A protein surface that mixes exposed aromatic rings with charged side chains poses an awkward chemical problem: a binder must cover the nonpolar patches while compensating any polar groups that it removes from water. Such a site, on a type II toxin-antitoxin system RelE/ParE family toxin from Thermoprotei, was the target of a helical minibinder of 75 residues. The complexes described here were modelled, and all binding outcomes were predicted from them rather than measured.

Target sequence: MEGFKLKIKRKALKSIKQYPQYRERLIELFQTLKRNPIPFREYDVAKLRGYRDVYRIRIGKLRVIYQINWVDREITILVVAEREKAYKRIQLHHLPHVLTNLNLRLIS

Starting binder sequence: NEEARDDLTPEQREELLSRMRTIVAKFRLAGNDDIADMAAEETLRLVSLGNRIGAQNVLATFGPQADEEMRELAQ

The two are predicted to dock like this:
């Protein structure tokens, strides 16, 4: 299977720069996602119910929230932030099929 | 480039669903119900849209991992 392309939203990229202590782990995660967009053996992966094809990976205090386009094999990194900030920021992305905030409370 | 796309023949649909059921069963046997649910949900959605390529990519992502779970379980 060919790998996935990875794109990072501008605001997520700015957030990454605010966490230099996580830089190496985030680079490793992004390389992993390009090979396997659901790397549950290596990382704590959860699907965010209420959003189409949106997933969360926990790296220490950070949450990496990303969306998968299965047809085009493309990953978009939407949010990189600490738990509460990630929850609030995903609501600001106006994702297709946005649902109630109840499912966001389960991000850990 | 959105997901509503391909027509599926009845045969292609059943082949995809059969592959999905095998993968899901493997994850459930390994105790990974959350992962089994992810694989099923993504596959079923793309199949319902007639999106053969998308469903194939989901199954190709989860299949090798399900096989790995079974190898770990056999130890």
């Amino acid at each position: 299977m060919e790998g996935f392309k990875l794109k990072i939203k501008r605001k997520a990229l700015k957030s990454i720069k605010q966490y230099p202590q996580y830089r190496e782990r985030l680079i490793e995660l992004f390389q992993t996602l390009k090979r396997n967009p659901i790397p549950f053996r290596e990382y704590d992966v959860a699907k965010l119910r209420g959003y189409r094809d949106v997933y969360r990976i926990r790296i220490g205090k950070l949450r990496v929230i990303y969306q998968i386009n299965w047809v085009d094999r493309e990953i978009t990194i939407l949010v990189v932030a600490e738990r509460e900030k990630a929850y609030k920021r995903i609501q600001l992305h106006h994702l297709p099929h946005v649902l109630t905030n109840l499912n966001l409370r389960l991000i850990s | 480039n959105e997901e509503a796309r391909d027509d599926l023949t009845p045969e292609q649909r059943e082949e995809l669903l059969s592959r999905m059921r095998t993968i899901v069963a493997k994850f459930r046997l390994a105790g990974n119900d959350d992962i089994a649910d992810m694989a099923a949900e993504e596959t079923l959605r793309l199949v319902s849209l007639g999106n053969r390529i998308g469903a194939q990519n989901v199954l190709a992502t989860f299949g090798p991992q399900a096989d790995e779970e079974m190898r770990e379980l056999a130890q």

Each step made a mutation in the current lead, the best binder up to that point, and was judged against it.

## Step 1: Val58Phe

Val58Phe, in the binder's third helix, reduced predicted binding. Valine had rested against target Trp70, and phenylalanine also reached target Ile38. Despite further gains nearby, binder Leu46 lost Trp70 and binder Glu42 lost its hydrogen bond to target Tyr55, suggesting that the ring displaced its neighbours.

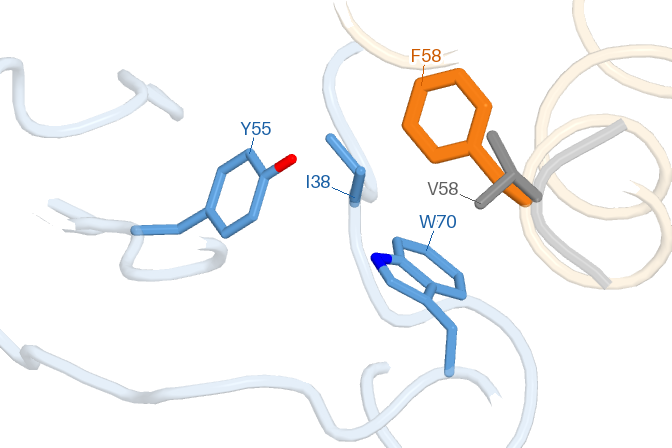
Val58Phe, with the old side chain gray, the new one orange, and target Ile38, Tyr55 and Trp70 blue. Only one of the repeated predictions is pictured each time, with dashes for its possible hydrogen bonds; a bond that most other predictions lack is treated as absent in the text.

## Step 2: Phe62Arg

With Phe62Arg, also in helix 3, the modelled interface deteriorated severely. Phenylalanine had lain against target Ile38, whereas the variant could not be placed reliably. A charged group was probably a poor partner for that hydrocarbon surface.

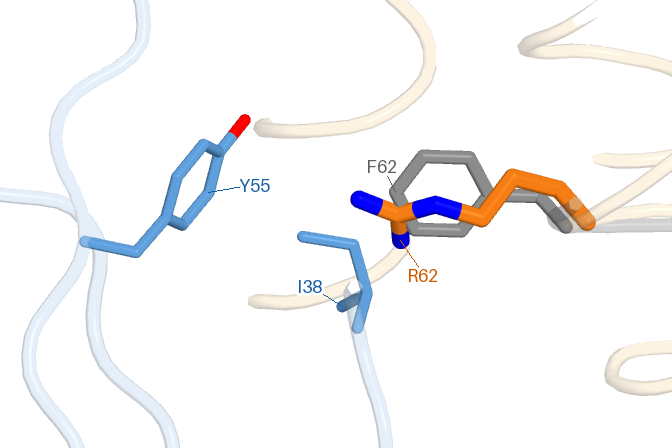
Phe62Arg laid onto the earlier pose, with target Ile38 and Tyr55.

## Step 3: Glu42Tyr

Predicted affinity fell sharply with Glu42Tyr in helix 2. Glutamate had formed a salt bridge with target Lys47 and a hydrogen bond to target Tyr55. Tyrosine kept a hydrogen bond to Tyr55 and touched target Lys47 and Trp70, but this apparently could not replace the charge pairing.

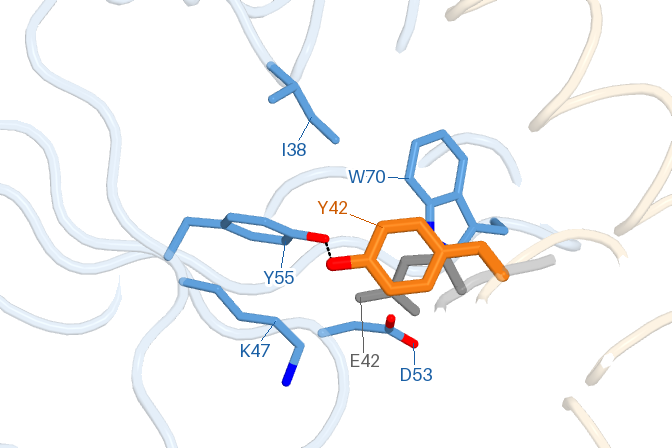
Glu42Tyr beside target Lys47, Asp53, Tyr55 and Trp70.

## Step 4: Glu42Phe

Glu42Phe was likewise predicted to diminish binding greatly. The ring met target Lys47, Tyr55 and Trp70 but made neither polar interaction, and binder Leu46 lost Trp70. The carboxylate thus seemed valuable despite lying near the negative charge of target Asp53.

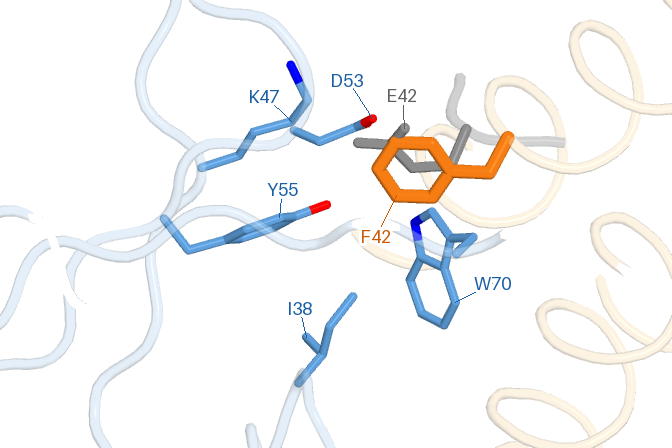
Glu42Phe beside target Lys47, Asp53, Tyr55 and Trp70.

## Step 5: Asn57Ser

Asn57Ser, in helix 3, lowered predicted affinity. Asparagine had hydrogen-bonded to the backbone of target Trp70 and leaned on target Arg73. Serine preserved the backbone bond, touched Trp70 and hydrogen-bonded to Arg73, so the contacts did not explain the decline.

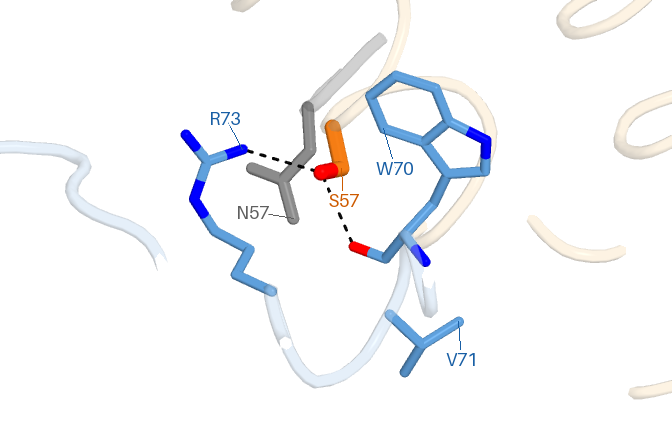
Asn57Ser with target Trp70, Val71 and Arg73.

## Step 6: Gln65His

The modelled interface deteriorated with Gln65His in helix 3. Glutamine had hydrogen-bonded to target Asn36 and the backbone of target Ile38 while touching target Phe40. Histidine retained Asn36 and Phe40 but missed the backbone, perhaps because its ring could not mimic the flexible amide. Binder Glu69 also lost Phe40.

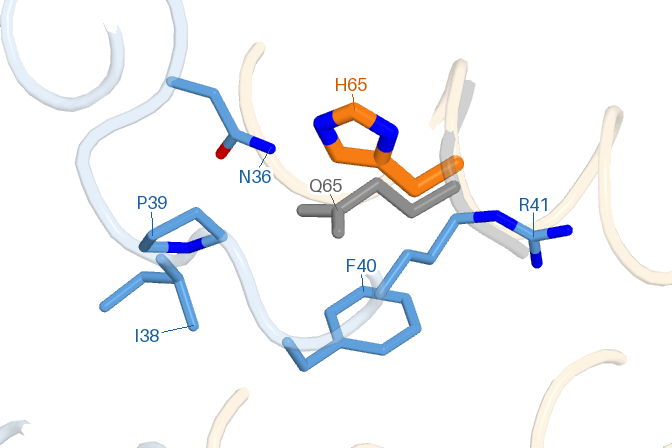
Gln65His with target Asn36, Ile38 and Phe40.

## Step 7: Asn32Trp

Asn32Trp, in the loop between helices 1 and 2, improved predicted binding and was carried forward. Asparagine had only grazed target Phe40, whereas tryptophan settled against it, joining binder Phe27 and Ile35. Fuller burial of the target's ring plausibly outweighed the loss of packing between binder Glu68 and target Arg41.

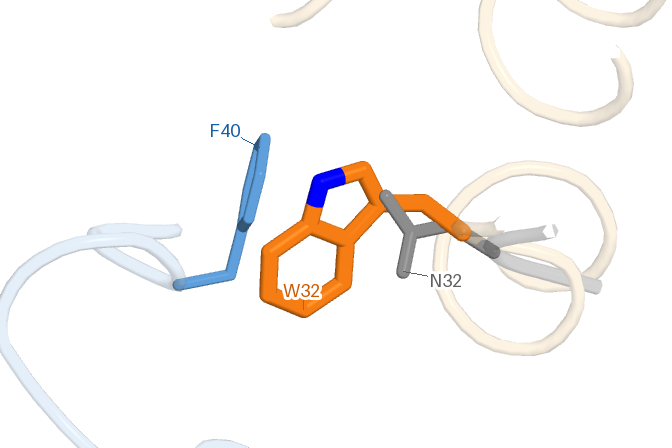
Asn32Trp next to target Phe40.

## Step 8: Asn57Asp

Asn57Asp sharply reduced predicted binding relative to the new lead. Asparagine had hydrogen-bonded to target Arg73 and the Trp70 backbone, but no dependable arrangement emerged for aspartate. Although an acid might seem suited to a nearby arginine, it lacks the amide's hydrogen-bond donor, which the target backbone may have required.

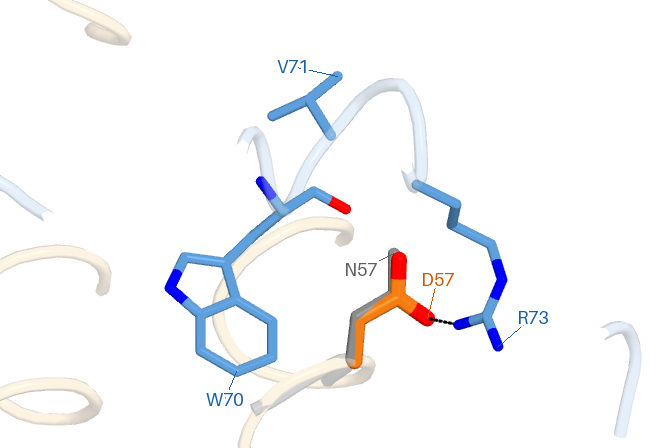
Asn57Asp with target Trp70, Val71 and Arg73.

## Step 9: Gln65Asn

Predicted affinity dropped steeply with Gln65Asn. The variant's placement was too uncertain to assign contacts. Being shorter by a methylene, asparagine may have been unable to span target Asn36 and the Ile38 backbone as glutamine had.

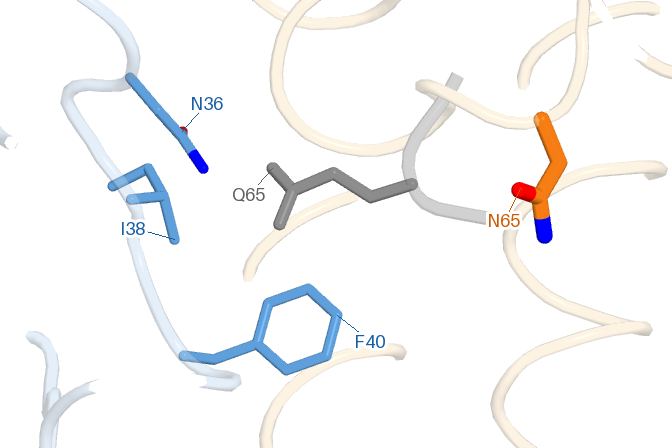
Gln65Asn laid onto the earlier pose, with target Asn36, Ile38 and Phe40.

## Step 10: Glu42Tyr

Glu42Tyr, now in the binder carrying Trp32, again greatly reduced predicted binding. As before, ring contacts replaced the salt bridge to target Lys47. The losses extended to binder Met38 against target Ala46, binder Gln65 at the target Ile38 backbone, and the salt bridge from binder Glu72 to target Arg41.

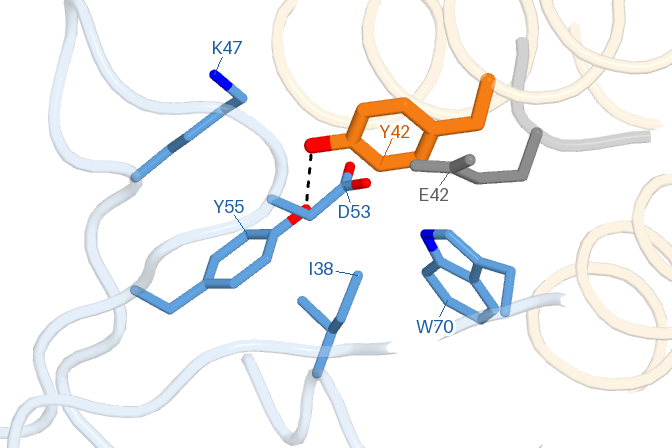
Glu42Tyr among target Lys47, Asp53, Tyr55 and Trp70.

## Step 11: Val58Met

Val58Met caused the modelled interface to deteriorate badly. Methionine still touched target Trp70, but binder Leu46 lost that ring, binder Glu42 its hydrogen bond to target Tyr55, and binder Met38 its contact with target Ala46. Even a flexible extension seemed to unsettle helix 2.

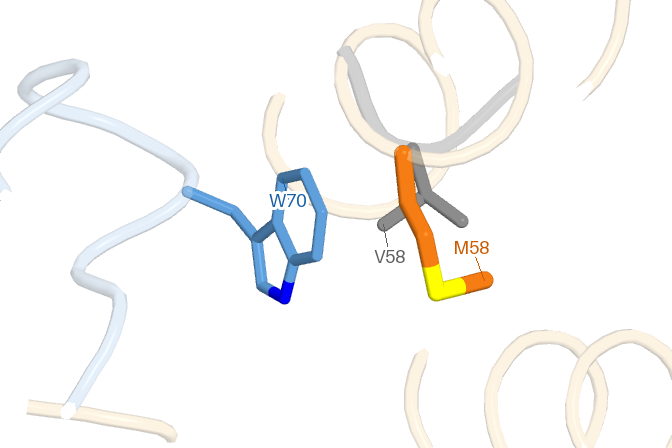
Val58Met against target Trp70.

## Step 12: Val58Pro

Val58Pro was predicted to diminish binding severely. No trustworthy geometry showed whether the contact with target Trp70 survived. Proline lacks a backbone amide hydrogen and probably distorted helix 3.

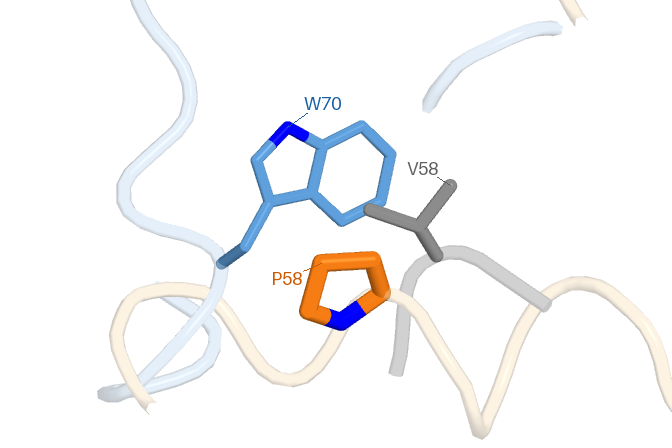
Val58Pro laid onto the earlier pose, with target Trp70.

## Step 13: Asn1Ser

Predicted binding was essentially unchanged by Asn1Ser, which was not retained. The N-terminal asparagine had merely brushed target Val71, and serine found no persistent partner. Binder Glu2 moved away from the like charge of target Asp53 and binder Ala60 lost target Met1, with no evident net effect.

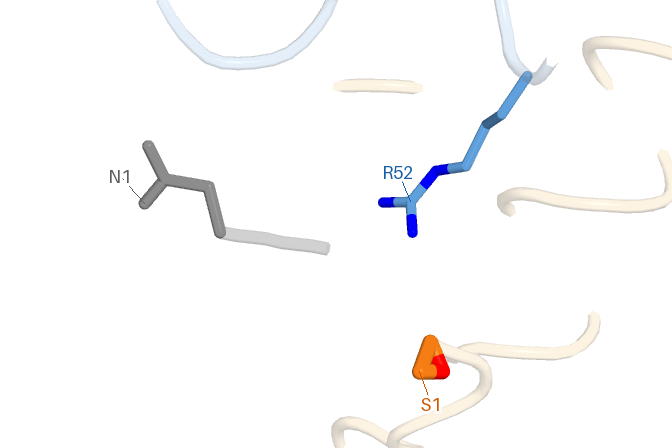
Asn1Ser, with the old binder laid onto the new pose and target Arg52 shown.

## Step 14: Glu72Arg

Predicted affinity rose with Glu72Arg, near the end of helix 3, and this variant became the current lead. Glutamate had formed a salt bridge with target Arg41; arginine instead lay against it, bringing like charges together. Guanidinium groups can stack, which might have contributed, but the contacts did not clearly explain the gain.

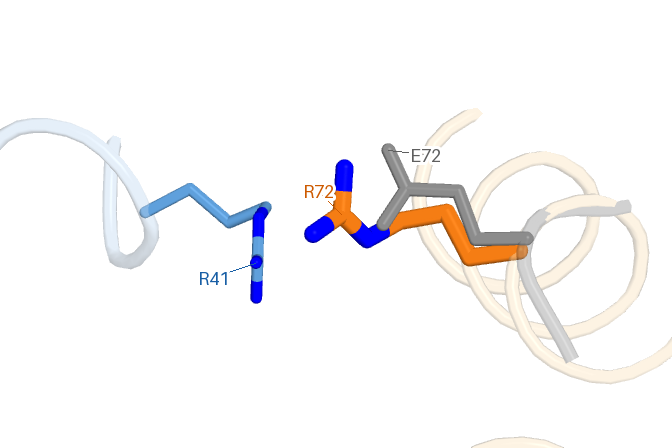
Glu72Arg beside target Arg41.

## Step 15: Thr61Leu

Thr61Leu, in helix 3, reduced predicted binding. Threonine had fitted against target Pro37, Ile38 and Trp70, and leucine added target Met1 and Asn36. However, binder Gln65 exchanged its hydrogen bond to Ile38 for a backbone-mediated one with target Arg41, while binder Glu69 and Arg72 lost packing against target Phe40 and Arg41, respectively. The extra bulk may have shifted the helix.

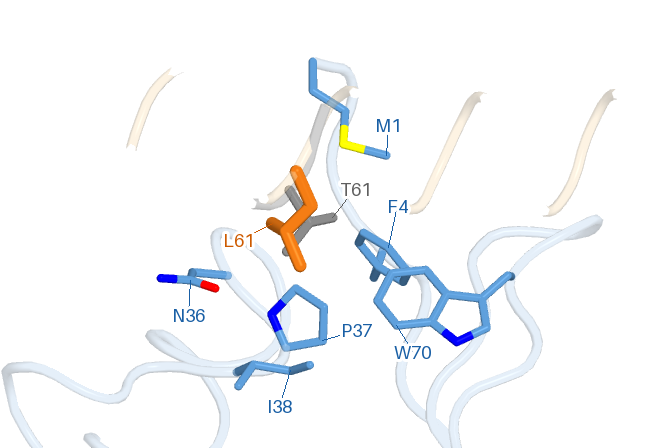
Thr61Leu among target Met1, Asn36, Pro37, Ile38 and Trp70.

## Step 16: Gly54Trp

The modelled interface deteriorated greatly with Gly54Trp, early in helix 3. Glycine had scarcely reached target Trp70 and Val71; tryptophan engaged both, and binder Ile53 gained Val71. Binder Leu46 lost Trp70, however, suggesting crowding around the target's indole.

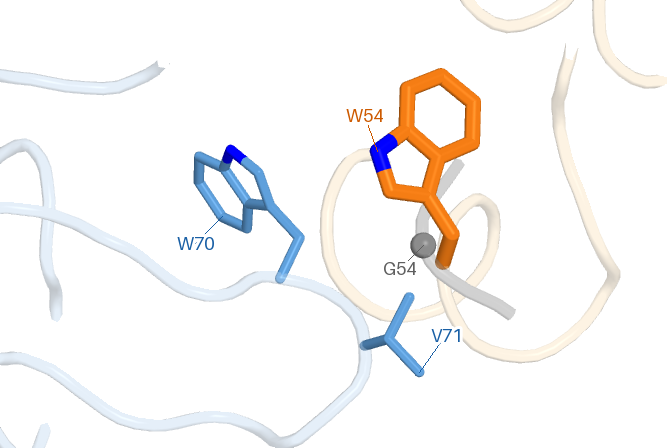
Gly54Trp with target Trp70 and Val71.

## Step 17: Asn51Asp

Asn51Asp, in the loop before helix 3, left predicted binding about the same and was not kept. Both side chains made only glancing contact with target Val71, consistent with a peripheral position.

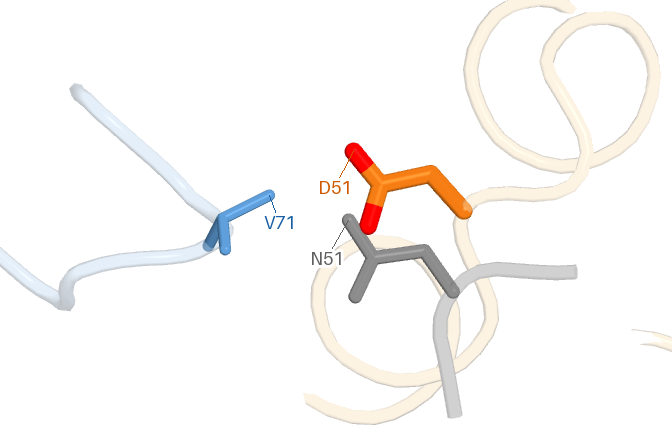
Asn51Asp near target Val71.

## Step 18: Val58Trp

Predicted affinity fell heavily with Val58Trp. Contact with target Trp70 persisted, and binder Phe62 now joined it, but binder Glu42 lost its salt bridge to target Lys47 and binder Thr61 lost target Ile38. Enlarging the valine again appeared to come at its neighbours' expense.

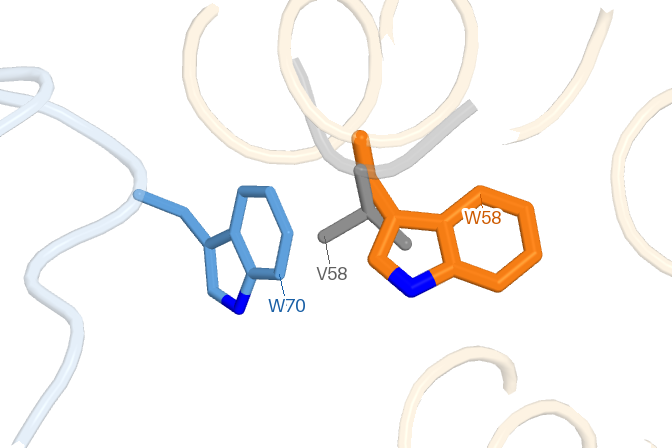
Val58Trp against target Trp70.

## Step 19: Asn57Leu

Asn57Leu strongly reduced predicted binding. Leucine touched target Phe4, Trp70 and Arg73 but could not make asparagine's hydrogen bond to the Trp70 backbone, a likely cause of the decline. Binder Ala60 and Thr61 also lost target Met1 and Ile38, respectively.

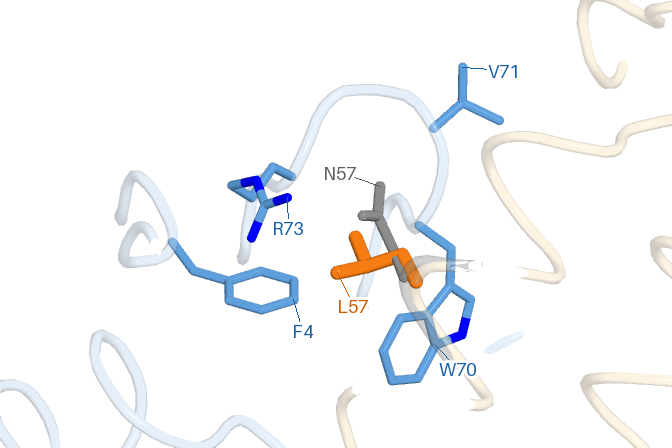
Asn57Leu with target Phe4, Trp70, Val71 and Arg73.

## The design and its site

The best design combined Asn32Trp/Glu72Arg. Its interface was modelled with confidence, and its predicted binding was greatly improved over the start.

Final binder sequence: NEEARDDLTPEQREELLSRMRTIVAKFRLAGWDDIADMAAEETLRLVSLGNRIGAQNVLATFGPQADEEMRRLAQ

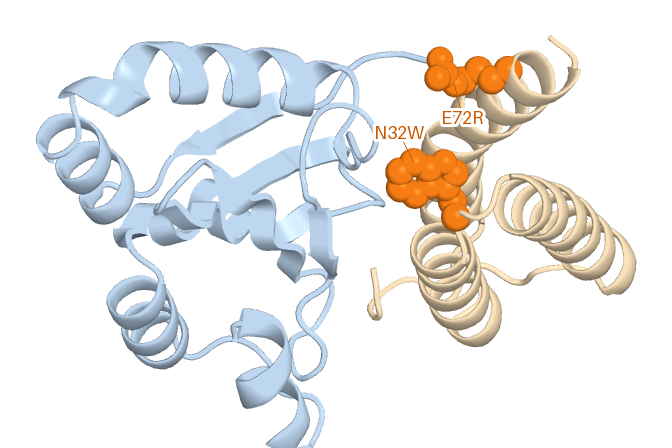
The final complex, with the target pale blue, the binder pale orange, and binder Trp32 and Arg72 as orange spheres.

The predictions favored generous nonpolar cover for target Phe40, supplied by binder Phe27, Trp32 and Ile35, and a hydrophobic partner for target Ile38 in binder Phe62. Around target Trp70 they favored compact side chains, with binder Gly54, Val58 and Thr61 alongside Leu46.

The preferred polar groups on the binder were glutamate at 42 for target Lys47 and Tyr55, asparagine at 57 for the target Trp70 backbone, and glutamine at 65 for target Asn36 and the Ile38 backbone. Beside target Arg41, arginine was preferred to glutamate at binder position 72, while binder Glu69 maintained a salt bridge. The changes to avoid in the binder, on these predictions, were added bulk at 54, 58 or 61, proline at 58, arginine at 62, and replacement of the well-matched polar groups, even where the substitute touched more of the target.